A glutamate on the first helix of lysozyme, an enzyme that cleaves bacterial cell walls, marked the site addressed by a 76-residue minibinder. All structures were computed, and calculation rather than experiment decided whether an edit strengthened binding, weakened it or left it alone.

Target sequence: MNIDKLREQLKIDEGIKYEIYNDHLGYPTFGIGHLITEKDPEYGKPIGTKISEDRVNEVFNSDVQLYINETKKIFSDLEFKPDLIQLVLVNMCFNMGAPRLTKFKKFIAAINDEQWAEASVEMMDSLWAKQVGSRAERLRDIVLQQAN

Starting binder sequence: QPPDSELSPEERMRRLFREKAEGYLWARHMRAIAREALEIAGSPEAARAFIDEVEGEFPEDFIDVARAYVEELVAE

The two are predicted to dock like this:
Amino acid sequence: MNIDKLREQLKIDEGIKYEIYNDHLGYPTFGIGHLITEKDPEYGKPIGTKISEDRVNEVFNSDVQLYINETKKIFSDLEFKPDLIQLVLVNMCFNMGAPRLTKFKKFIAAINDEQWAEASVEMMDSLWAKQVGSRAERLRDIVLQQAN
Amino acid sequence: QPPDSELSPEERMRRLFREKAEGYLWARHMRAIAREALEIAGSPEAARAFIDEVEGEFPEDFIDVARAYVEELVAE
């Protein structure tokens, strides 16, 4: 899997900030969508605290590995799928998480059967696609292109 | 509205769900909501019981995801 390409896509889809801020639900956050937990040294530090690029990259690598593992709970053969399909699946999981992604039964079946056109249709036939808009359209286009 | 110190654990968890269930609920938010519910409840059993009690009051997807993350956090 191309982690650098995934990182650049997630910077666009999630945004990137080099300081602690409150997200729209009031959770202290920094980097590429990294929500601060009690295990982070940043826990309890004030809004506006600067975060280095190295620290942002460190937490991103940890977070993306978490969601790769979560994606494998649904697609145990993730690493054997086409490279761009791996990026799409992990991007979706980074956003919605495994509990929601596992409910996309027709999408999952289509991906596993390598029915890329069908998978792209199932992606867009979802509440998730309506919620994220252009993110879903971009990811759908990648899946559909795999059929060509 | 009353501060959390004036609410029972059940009332605090219901406020938490009411305040969050209509927002953009990405993986990280749902996990944080489940963690907060576990803290308020004081035990996995109490968190599960609350979720079971209120499941008809909130969107099915929100409840299913909250339950899944409660179980994930308990297993950690």
């Amino acid at each position: 899997m191309n982690i650098d390409k995934l990182r650049e896509q997630l910077k666009i889809d999630e945004g990137i900030k080099y300081e602690i801020y409150n997200d729209h639900l009031g959770y202290p956050t920094f980097g590429i969508g990294h929500l601060i937990t009690e295990k982070d040294p940043e826990y309890g530090k004030p809004i506006g605290t600067k975060i280095s690029e190295d620290r942002v990259n460190e937490v991103f690598n940890s977070d993306v590995q978490l969601y790769i593992n979560e994606t494998k709970k649904i697609f145990s053969d993730l690493e054997f799928k086409p490279d761009l399909i791996q990026l799409v699946l992990v991007n979706m999981c980074f956003n919605m998480g495994a509990p929601r992604l596992t409910k996309f039964k027709k999408f999952i079946a289509a991906i596993n059967d390598e029915q890329w056109a069908e998978a792209s249709v199932e992606m867009m036939d979802s509440l998730w696609a309506k919620q994220v808009g252009s993110r879903a359209e971009r990811l759908r286009d990648i899946v559909l292109q795999q059929a060509n | 509205q009353p501060p959390d110190s004036e609410l029972s654990p059940e009332e605090r968890m219901r406020r938490l769900f009411r305040e969050k269930a209509e927002g953009y609920l990405w993986a990280r938010h749902m996990r944080a909501i489940a963690r907060e519910a576990l803290e308020i409840a004081g035990s996995p059993e109490a968190a599960r019981a609350f979720i079971d009690e209120v499941e008809g009051e909130f969107p099915e997807d929100f409840i299913d995801v909250a339950r899944a993350y409660v179980e994930e956090l308990v297993a950690e």

That glutamate, target Glu14, formed a salt bridge with Arg28 on binder helix 2. The preceding binder loop reached target His24, Arg100 and Gln131, while binder helix 4 lay against target Pro99, Arg100 and Lys103. Each trial edited the best binder so far, called the incumbent.

## Trial 1: Three positions on helix 2

With p.Arg28His, p.His29Leu and p.Ile33Met, the modelled interface deteriorated, and the starting design remained the incumbent. Binder Arg28 had paired with target Glu14 and rested against Gly33 and Leu35; the shorter, largely neutral histidine lost the salt bridge and only grazed that surface. Binder Leu29 still met target Leu25 but could not reproduce the hydrogen bond to Asp23. Position 33 stayed marginal, so the lost polar contacts were the likelier cause.

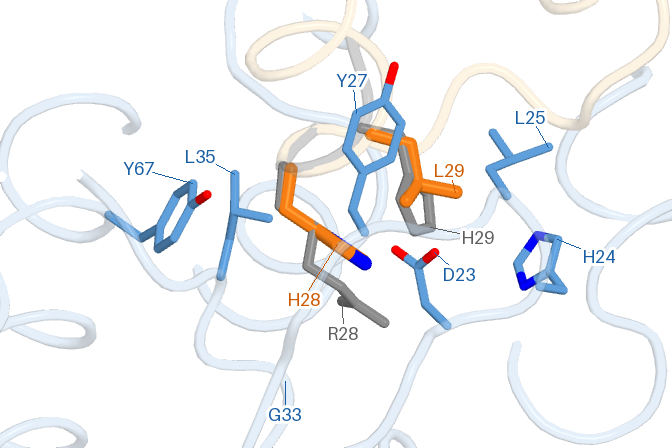
The p.Arg28His and p.His29Leu edits are shown near target Asp23, Tyr27 and Leu35, with old side chains gray, new ones orange and target residues blue. Each close-up shows one of several predicted models, with close polar atoms joined by dashes; the discussion ignores those that don't recur across predictions.

## Trial 2: Helix 1 and the loop

The modelled interface improved with p.Lys20Arg and p.Tyr24Phe, and both entered the incumbent. On binder helix 1, Lys20 had hydrogen-bonded to the backbone of target Leu25 while lying against Tyr27. Arginine both contacted and hydrogen-bonded to that tyrosine, a role suited to its flat guanidinium group. In the binder loop, Phe24 stayed against target Gln131 but gave up hydrogen bonds to His24 and Gln131. These contacts alone did not explain the gain.

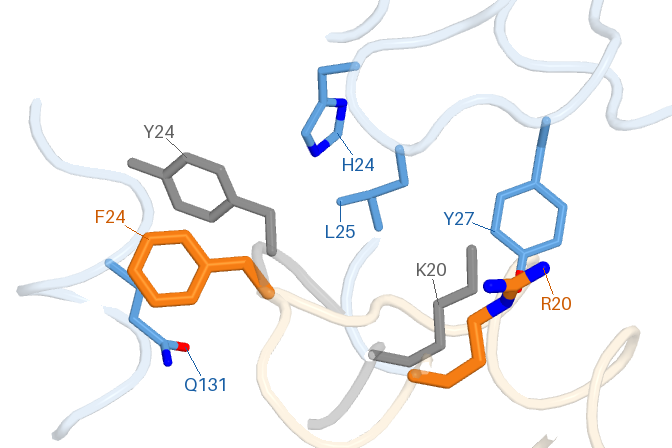
The p.Tyr24Phe and p.Lys20Arg edits appear with target His24, Leu25, Tyr27 and Gln131.

## Trial 3: Three smaller side chains

Combining p.Arg20His, p.Trp26His and p.Arg28Ala made the modelled interface deteriorate, and none was kept. Binder His20 lost the hydrogen bond to target Tyr27, and binder Ala28 reached target Leu35 but could not pair with Glu14. In the loop, binder His26 replaced tryptophan's packing against target Asn95 and Val132 with hydrogen bonds to Glu14 and Asn95. Neither these bonds nor extra packing by binder Phe24 appeared to compensate for the two arginines.

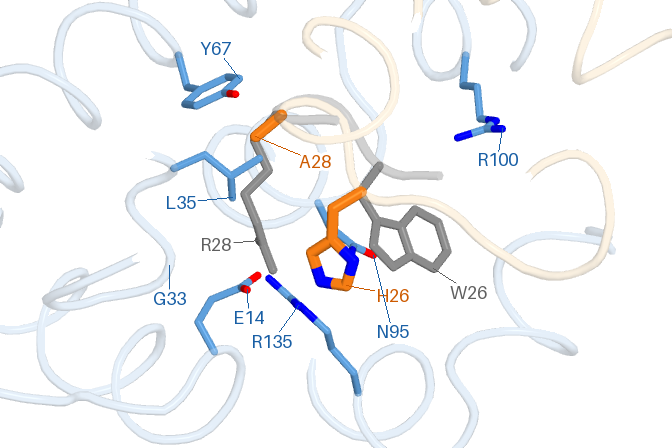
Target Glu14, Leu35 and Asn95 are drawn around p.Arg28Ala and p.Trp26His.

## Trial 4: Three charged positions

The edits p.Arg20Tyr, p.Arg35Met and p.Asp64Leu were discarded because the modelled interface deteriorated. On helix 2, binder Met35 removed a positive charge near target Lys39 and settled against Thr37 and Lys39. However, binder Tyr20 lacked the hydrogen bond to target Tyr27, and binder Leu64, on helix 4, touched target Lys103 without the former salt bridge. Packing was probably a poor substitute for these polar partnerships.

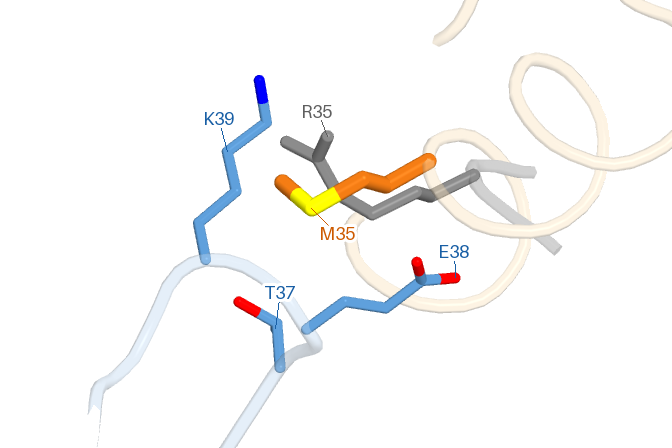
The p.Arg35Met edit is shown beside target Thr37, Glu38 and Lys39.

## Trial 5: Positions 26 and 29

After p.Trp26Leu and p.His29Tyr, the modelled interface deteriorated sharply, leaving the incumbent in place. Binder Trp26 had covered target Asn95 and Val132, while binder His29 had hydrogen-bonded to target Asp23 beside Leu25 and Tyr27. The variant could not be placed reliably, so its contacts were unknown. Tyrosine's longer reach may have mismatched the aspartate, but the loop edit could equally have been responsible.

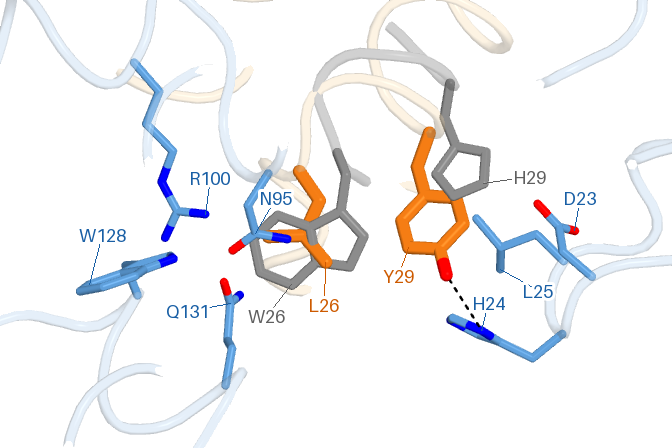
The p.His29Tyr and p.Trp26Leu edits appear with target Asp23, Leu25, Asn95 and Trp128.

## Trial 6: The start of helix 2

The pair p.Ala27Val and p.His29Arg caused a large deterioration of the modelled interface and was dropped. Binder Ala27 had sat against target Tyr67, close enough for a backbone-to-backbone hydrogen bond with Asn95. Branched valine might have crowded this approach, and arginine might have been too long to take over histidine's bond to target Asp23. No dependable binding arrangement emerged to test either idea.

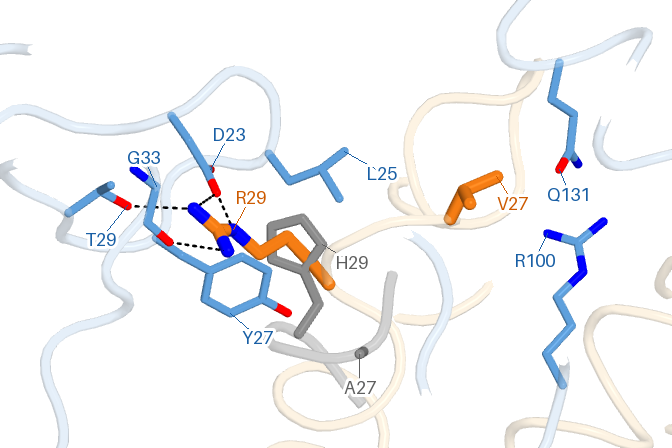
Target Asp23, Tyr27 and Arg100 accompany p.His29Arg and p.Ala27Val.

## Trial 7: Two positions on helix 4

When p.Tyr69Phe and p.Glu72Arg were introduced, the modelled interface deteriorated, and the incumbent stood. Binder Phe69 lay against target Pro99, as tyrosine had. Binder Arg72 turned a like-charge encounter with target Glu70 into a salt bridge, but also approached the positive Lys73. Reversing a charge beside this mixed patch may simply have exchanged one repulsion for another.

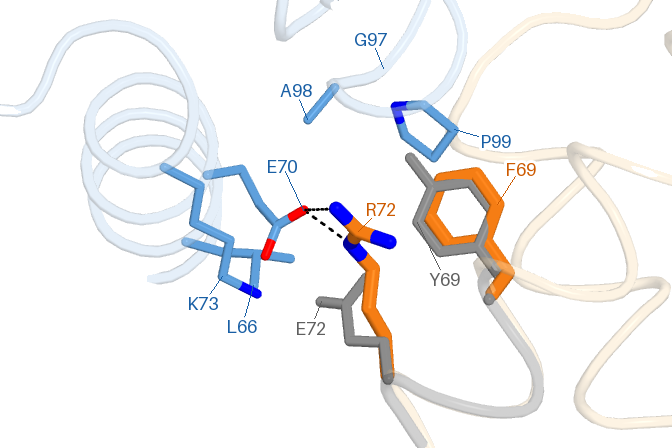
The p.Glu72Arg and p.Tyr69Phe edits are shown with target Glu70, Lys73 and Pro99.

## Trial 8: Positions 29 and 35

The modelled interface deteriorated severely with p.His29Val and p.Arg35Asp, so neither was retained. Aspartate might have complemented target Lys39, which had faced the like charge of binder Arg35. Valine, however, offered neither a ring nor a side-chain donor for target Asp23, and it favors helices poorly. That explanation remained tentative because the binder's placement was uncertain.

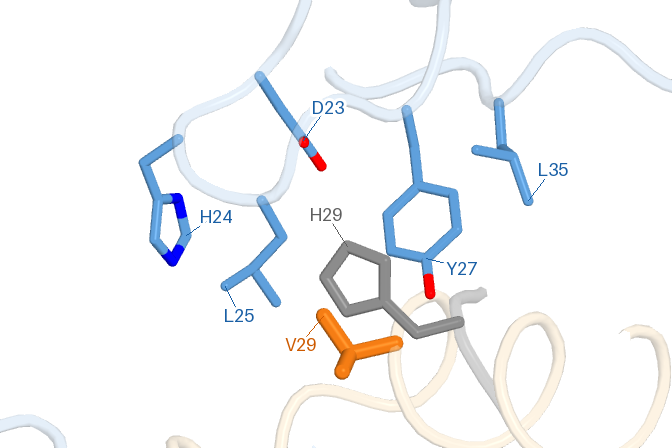
The p.His29Val edit is drawn among target Asp23, Leu25 and Tyr27.

## Trial 9: Two nonpolar replacements

Together, p.His29Phe and p.Glu72Val left the modelled interface essentially unchanged and did not displace the incumbent. Binder Phe29 lost the hydrogen bond to target Asp23 but laid its ring against Asp23, His24 and Leu25. Binder Val72 removed a negative charge near target Glu70, while binder Arg28 lost its packing against target Gly33 and Leu35. Gains and losses may have cancelled.

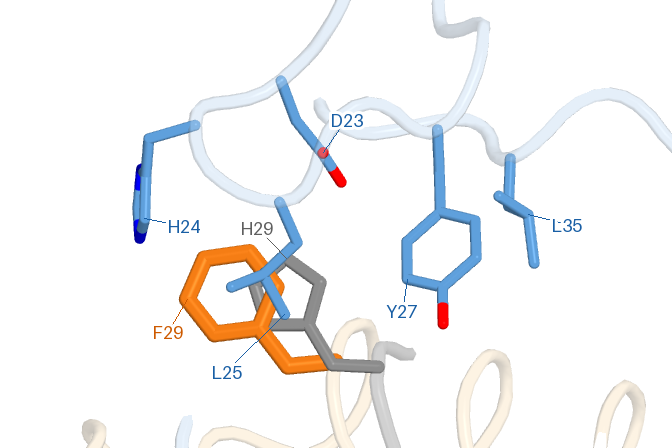
Target Asp23, His24 and Leu25 are shown around p.His29Phe.

## Trial 10: Positions 25 and 28

A steep deterioration of the modelled interface followed p.Leu25Gln and p.Arg28Thr, and both were rejected. No trustworthy complex was obtained. Binder Leu25 had bonded to target Arg100 through its backbone, which glutamine could in principle also do. Short, neutral threonine could not replace the salt bridge to target Glu14, making it the more obvious suspect.

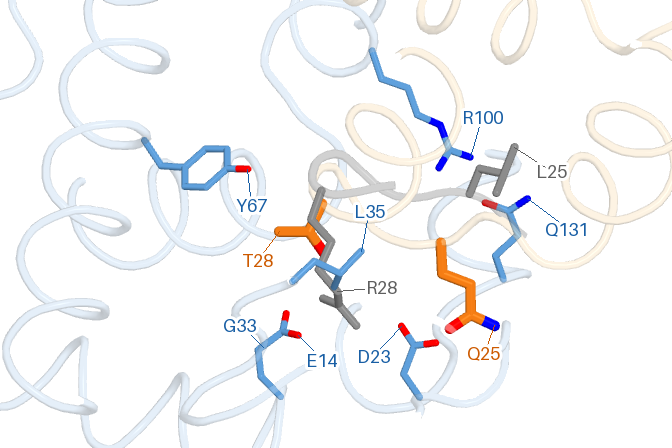
The p.Arg28Thr and p.Leu25Gln edits appear with target Glu14, Leu35 and Arg100.

## Trial 11: The loop and helix 4

With p.Trp26Pro, p.Asp64Glu and p.Val74Ala, the modelled interface improved, and all three were carried forward. Binder Pro26 surrendered tryptophan's packing against target Asn95 and Val132, only brushing Asn95 and Arg100, while binder Phe24 gained contact with target Met96. Proline restricts the backbone and may have steadied a useful loop shape. Binder Glu64 preserved the salt bridge to target Lys103, and position 74 had no persistent target contact before or after. No single edit could be credited.

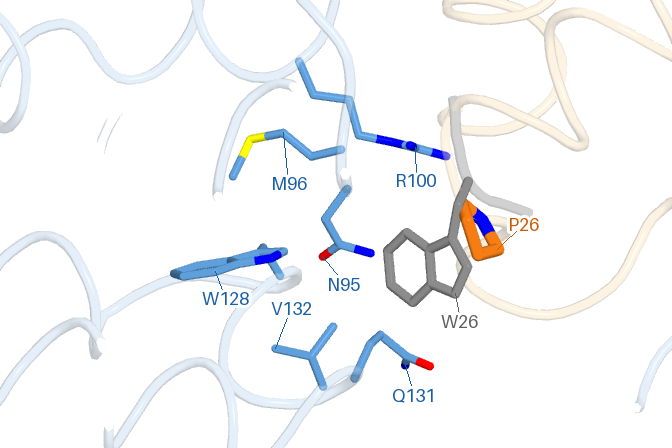
The p.Trp26Pro edit is shown near target Asn95, Met96, Arg100 and Val132.

## Trial 12: Positions 23 and 72

Adding p.Gly23Pro and p.Glu72His improved the modelled interface and produced a new incumbent. Binder Gly23 had made no lasting target contact, and proline only skimmed target Leu127 and Gln131, so any benefit may have come from a stiffer loop. Binder His72 removed the like charge beside target Glu70, although earlier trials that did so had brought no gain. Elsewhere, binder Asp61 acquired contact with target Leu127.

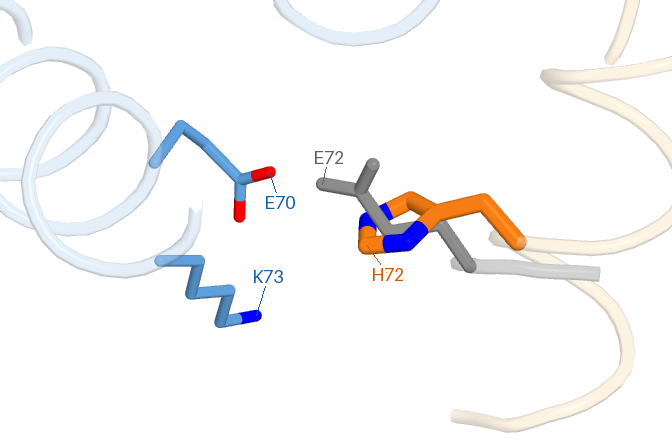
Target Glu70 and Lys73 are drawn beside p.Glu72His.

## Trial 13: A hydroxyl and an amide

The modelled interface deteriorated under p.Phe24Tyr and p.Asp61Gln, which were set aside. Binder Phe24 had by now nestled among target Met96, Arg100, Trp128 and Gln131. Tyrosine lost the methionine and tryptophan contacts, suggesting that its hydroxyl suited these nonpolar neighbors poorly. On helix 4, neutral binder Gln61 forfeited the salt bridge to target Arg100 and the contact with Leu127, a second plausible cost.

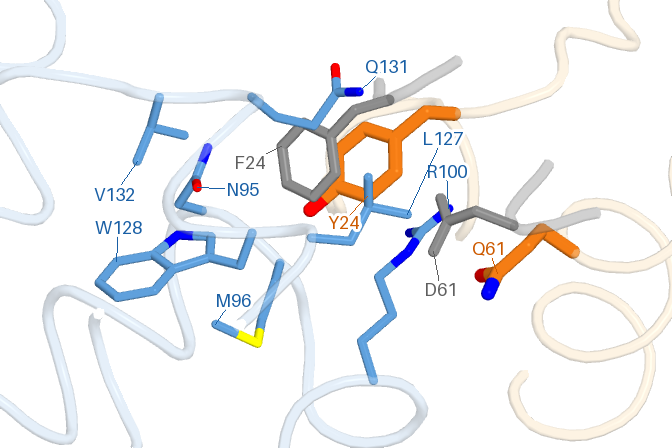
The p.Phe24Tyr and p.Asp61Gln edits appear with target Met96, Arg100, Leu127 and Trp128.

## Trial 14: Positions 20, 23 and 36

On introducing p.Arg20Asn, p.Pro23Met and p.Glu36Met, this trial made the modelled interface deteriorate, and the incumbent held. Binder Arg20 and Glu36 had each supplied packing and a hydrogen bond to target Tyr27. Asparagine kept only its hydrogen bond, and neither methionine engaged the target consistently. A looser hold on the tyrosine, perhaps with a more flexible loop, could account for the result.

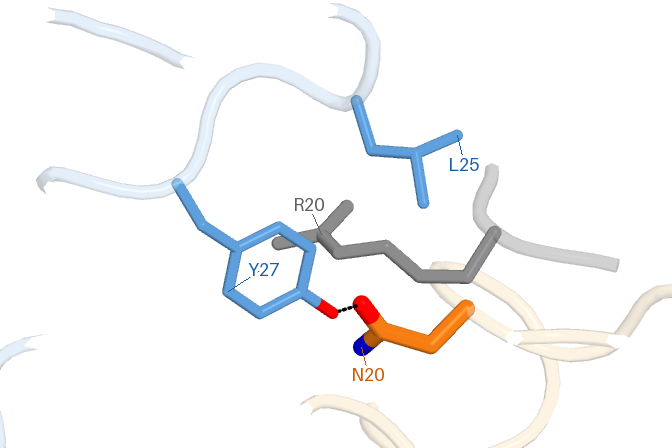
The p.Arg20Asn edit is shown with target Leu25 and Tyr27.

## Trial 15: Two glutamates

The edits p.Glu22Tyr and p.Glu64Gln led the modelled interface to deteriorate and were not adopted. In the loop, binder Glu22 had hydrogen-bonded to target His24, whereas tyrosine found no stable partner. Binder Gln64 still touched target Lys103 but formed no salt bridge. As with leucine in trial 4, proximity to the lysine seemed insufficient without a negative charge.

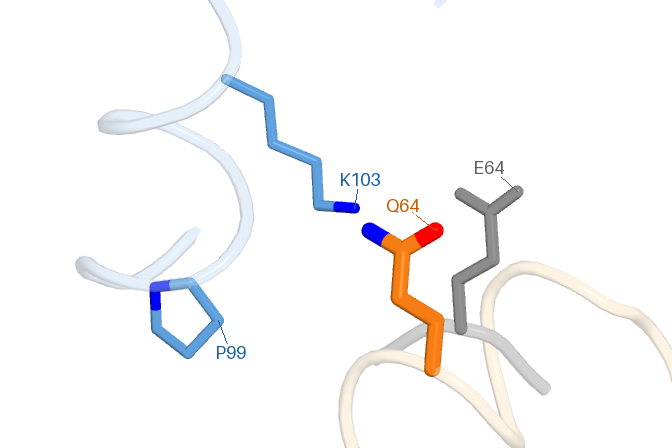
Target Pro99 and Lys103 accompany p.Glu64Gln.

## Trial 16: Two loop side chains

Following p.Glu22Arg and p.Leu25Met, the modelled interface deteriorated, so the incumbent was retained. Binder Arg22 exchanged the hydrogen bond to target His24 for packing against target Leu25. Binder Met25 kept the backbone bond to target Arg100, but its side chain met target Tyr27 instead of target Leu25. Both replacements of binder Glu22 had thus lost the histidine contact, suggesting that an acceptor was useful there.

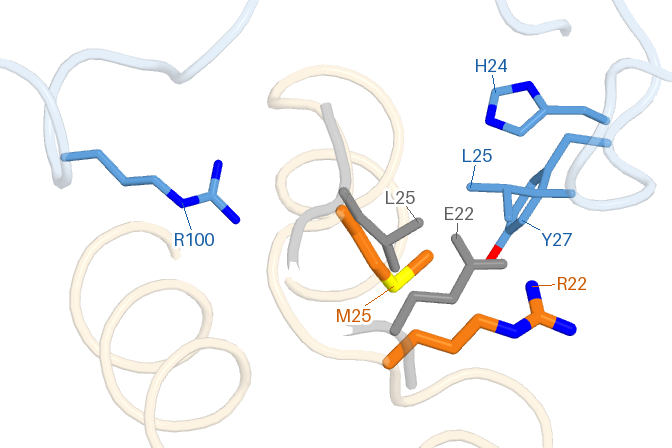
The p.Leu25Met and p.Glu22Arg edits are drawn with target His24, Leu25, Tyr27 and Arg100.

## Trial 17: Positions 20 and 23

With p.Arg20Ser and p.Pro23Leu, the modelled interface deteriorated greatly, and both were discarded. Binder Arg20 had spanned target Leu25 and Tyr27, whereas serine scarcely reached the tyrosine. Binder Leu23 gained contact with target Leu127, but binder Glu22 and Glu36 lost their hydrogen bonds to the target. The disturbance apparently spread beyond the edited positions.

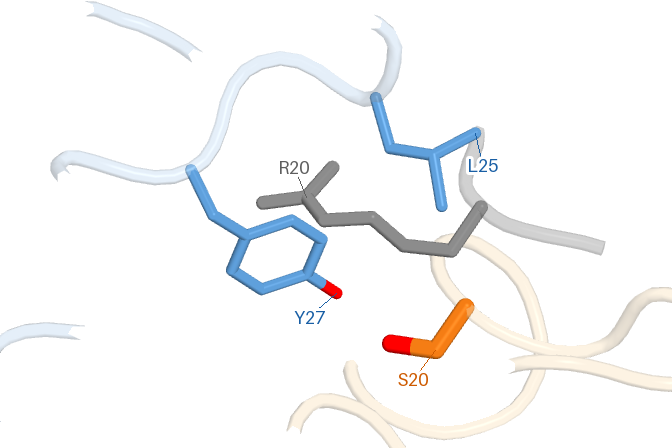
The p.Arg20Ser edit appears beside target Leu25 and Tyr27.

## Trial 18: Two tryptophans

The combination of p.His29Trp and p.Val65Trp was rejected after the modelled interface deteriorated sharply. Binder Trp29 kept the hydrogen bond to target Asp23 and extended its packing to His24 and Leu35. On helix 4, binder Trp65 touched target Arg100 as valine had, but binder Asp61 lost its salt bridge to that arginine and binder Ala68 left target Pro99. The added bulk may have displaced helix 4, outweighing the broader contact elsewhere.

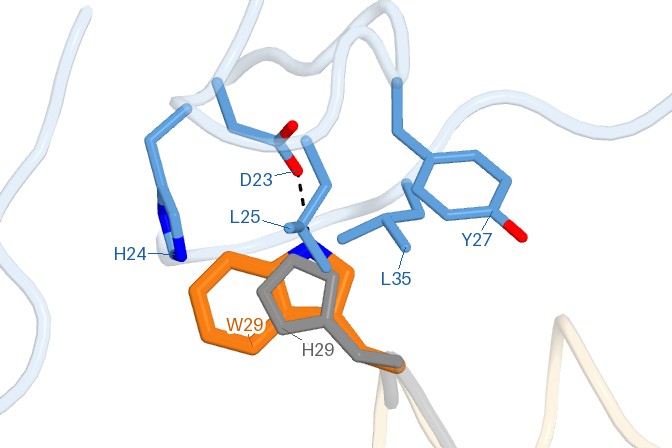
Target Asp23, His24, Leu25, Tyr27 and Leu35 are shown around p.His29Trp.

## Trial 19: Edits on three helices

After p.Arg20Ile, p.Ala27Leu and p.Tyr69Thr, the modelled interface deteriorated severely, and none was kept. The binder had no reliable placement, so the causes could only be inferred. Isoleucine lacked arginine's donors for target Tyr27, and threonine removed the ring that had rested on target Pro99. Leucine, like valine earlier, may have obstructed the close backbone approach to target Asn95.

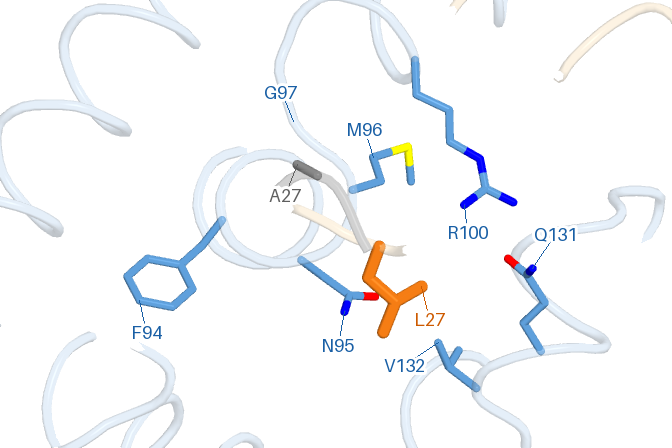
The p.Ala27Leu edit is drawn near target Phe94, Asn95 and Met96.

## The resulting design

The incumbent from trial 12 was the best overall, with a modelled interface greatly improved over the start. It carried p.Lys20Arg, p.Gly23Pro, p.Tyr24Phe, p.Trp26Pro, p.Asp64Glu, p.Glu72His and p.Val74Ala.

Final binder sequence: QPPDSELSPEERMRRLFRERAEPFLPARHMRAIAREALEIAGSPEAARAFIDEVEGEFPEDFIEVARAYVEHLAAE

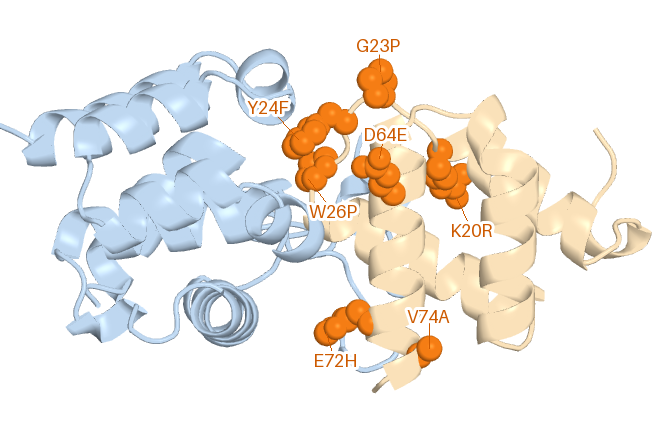
The final complex is shown with the target pale blue, the binder pale orange and side chains that differ from the start as orange spheres.

Because every trial combined edits, preferences at individual positions remained inferences. At the center, the predictions favored a small binder Ala27 against the backbone of target Asn95, a long, positive binder Arg28 for target Glu14, and binder His29 for target Asp23. Phenylalanine was the only replacement for that histidine in a variant that held level. Binder Arg20 and Glu36 supplied hydrogen bonds and packing to target Tyr27.

In the binder loop, the predictions favored an acceptor at 22 for target His24, phenylalanine at 24 for target Met96 and Trp128, and prolines at 23 and 26. On helix 4, they favored acids at 61 and 64 for target Arg100 and Lys103, a compact residue at 65, and binder Ala68 and Tyr69 against target Pro99. They disfavored designs that shortened the arginines at 20 or 28, added bulk at 27 or 65, or traded established salt bridges for packing alone.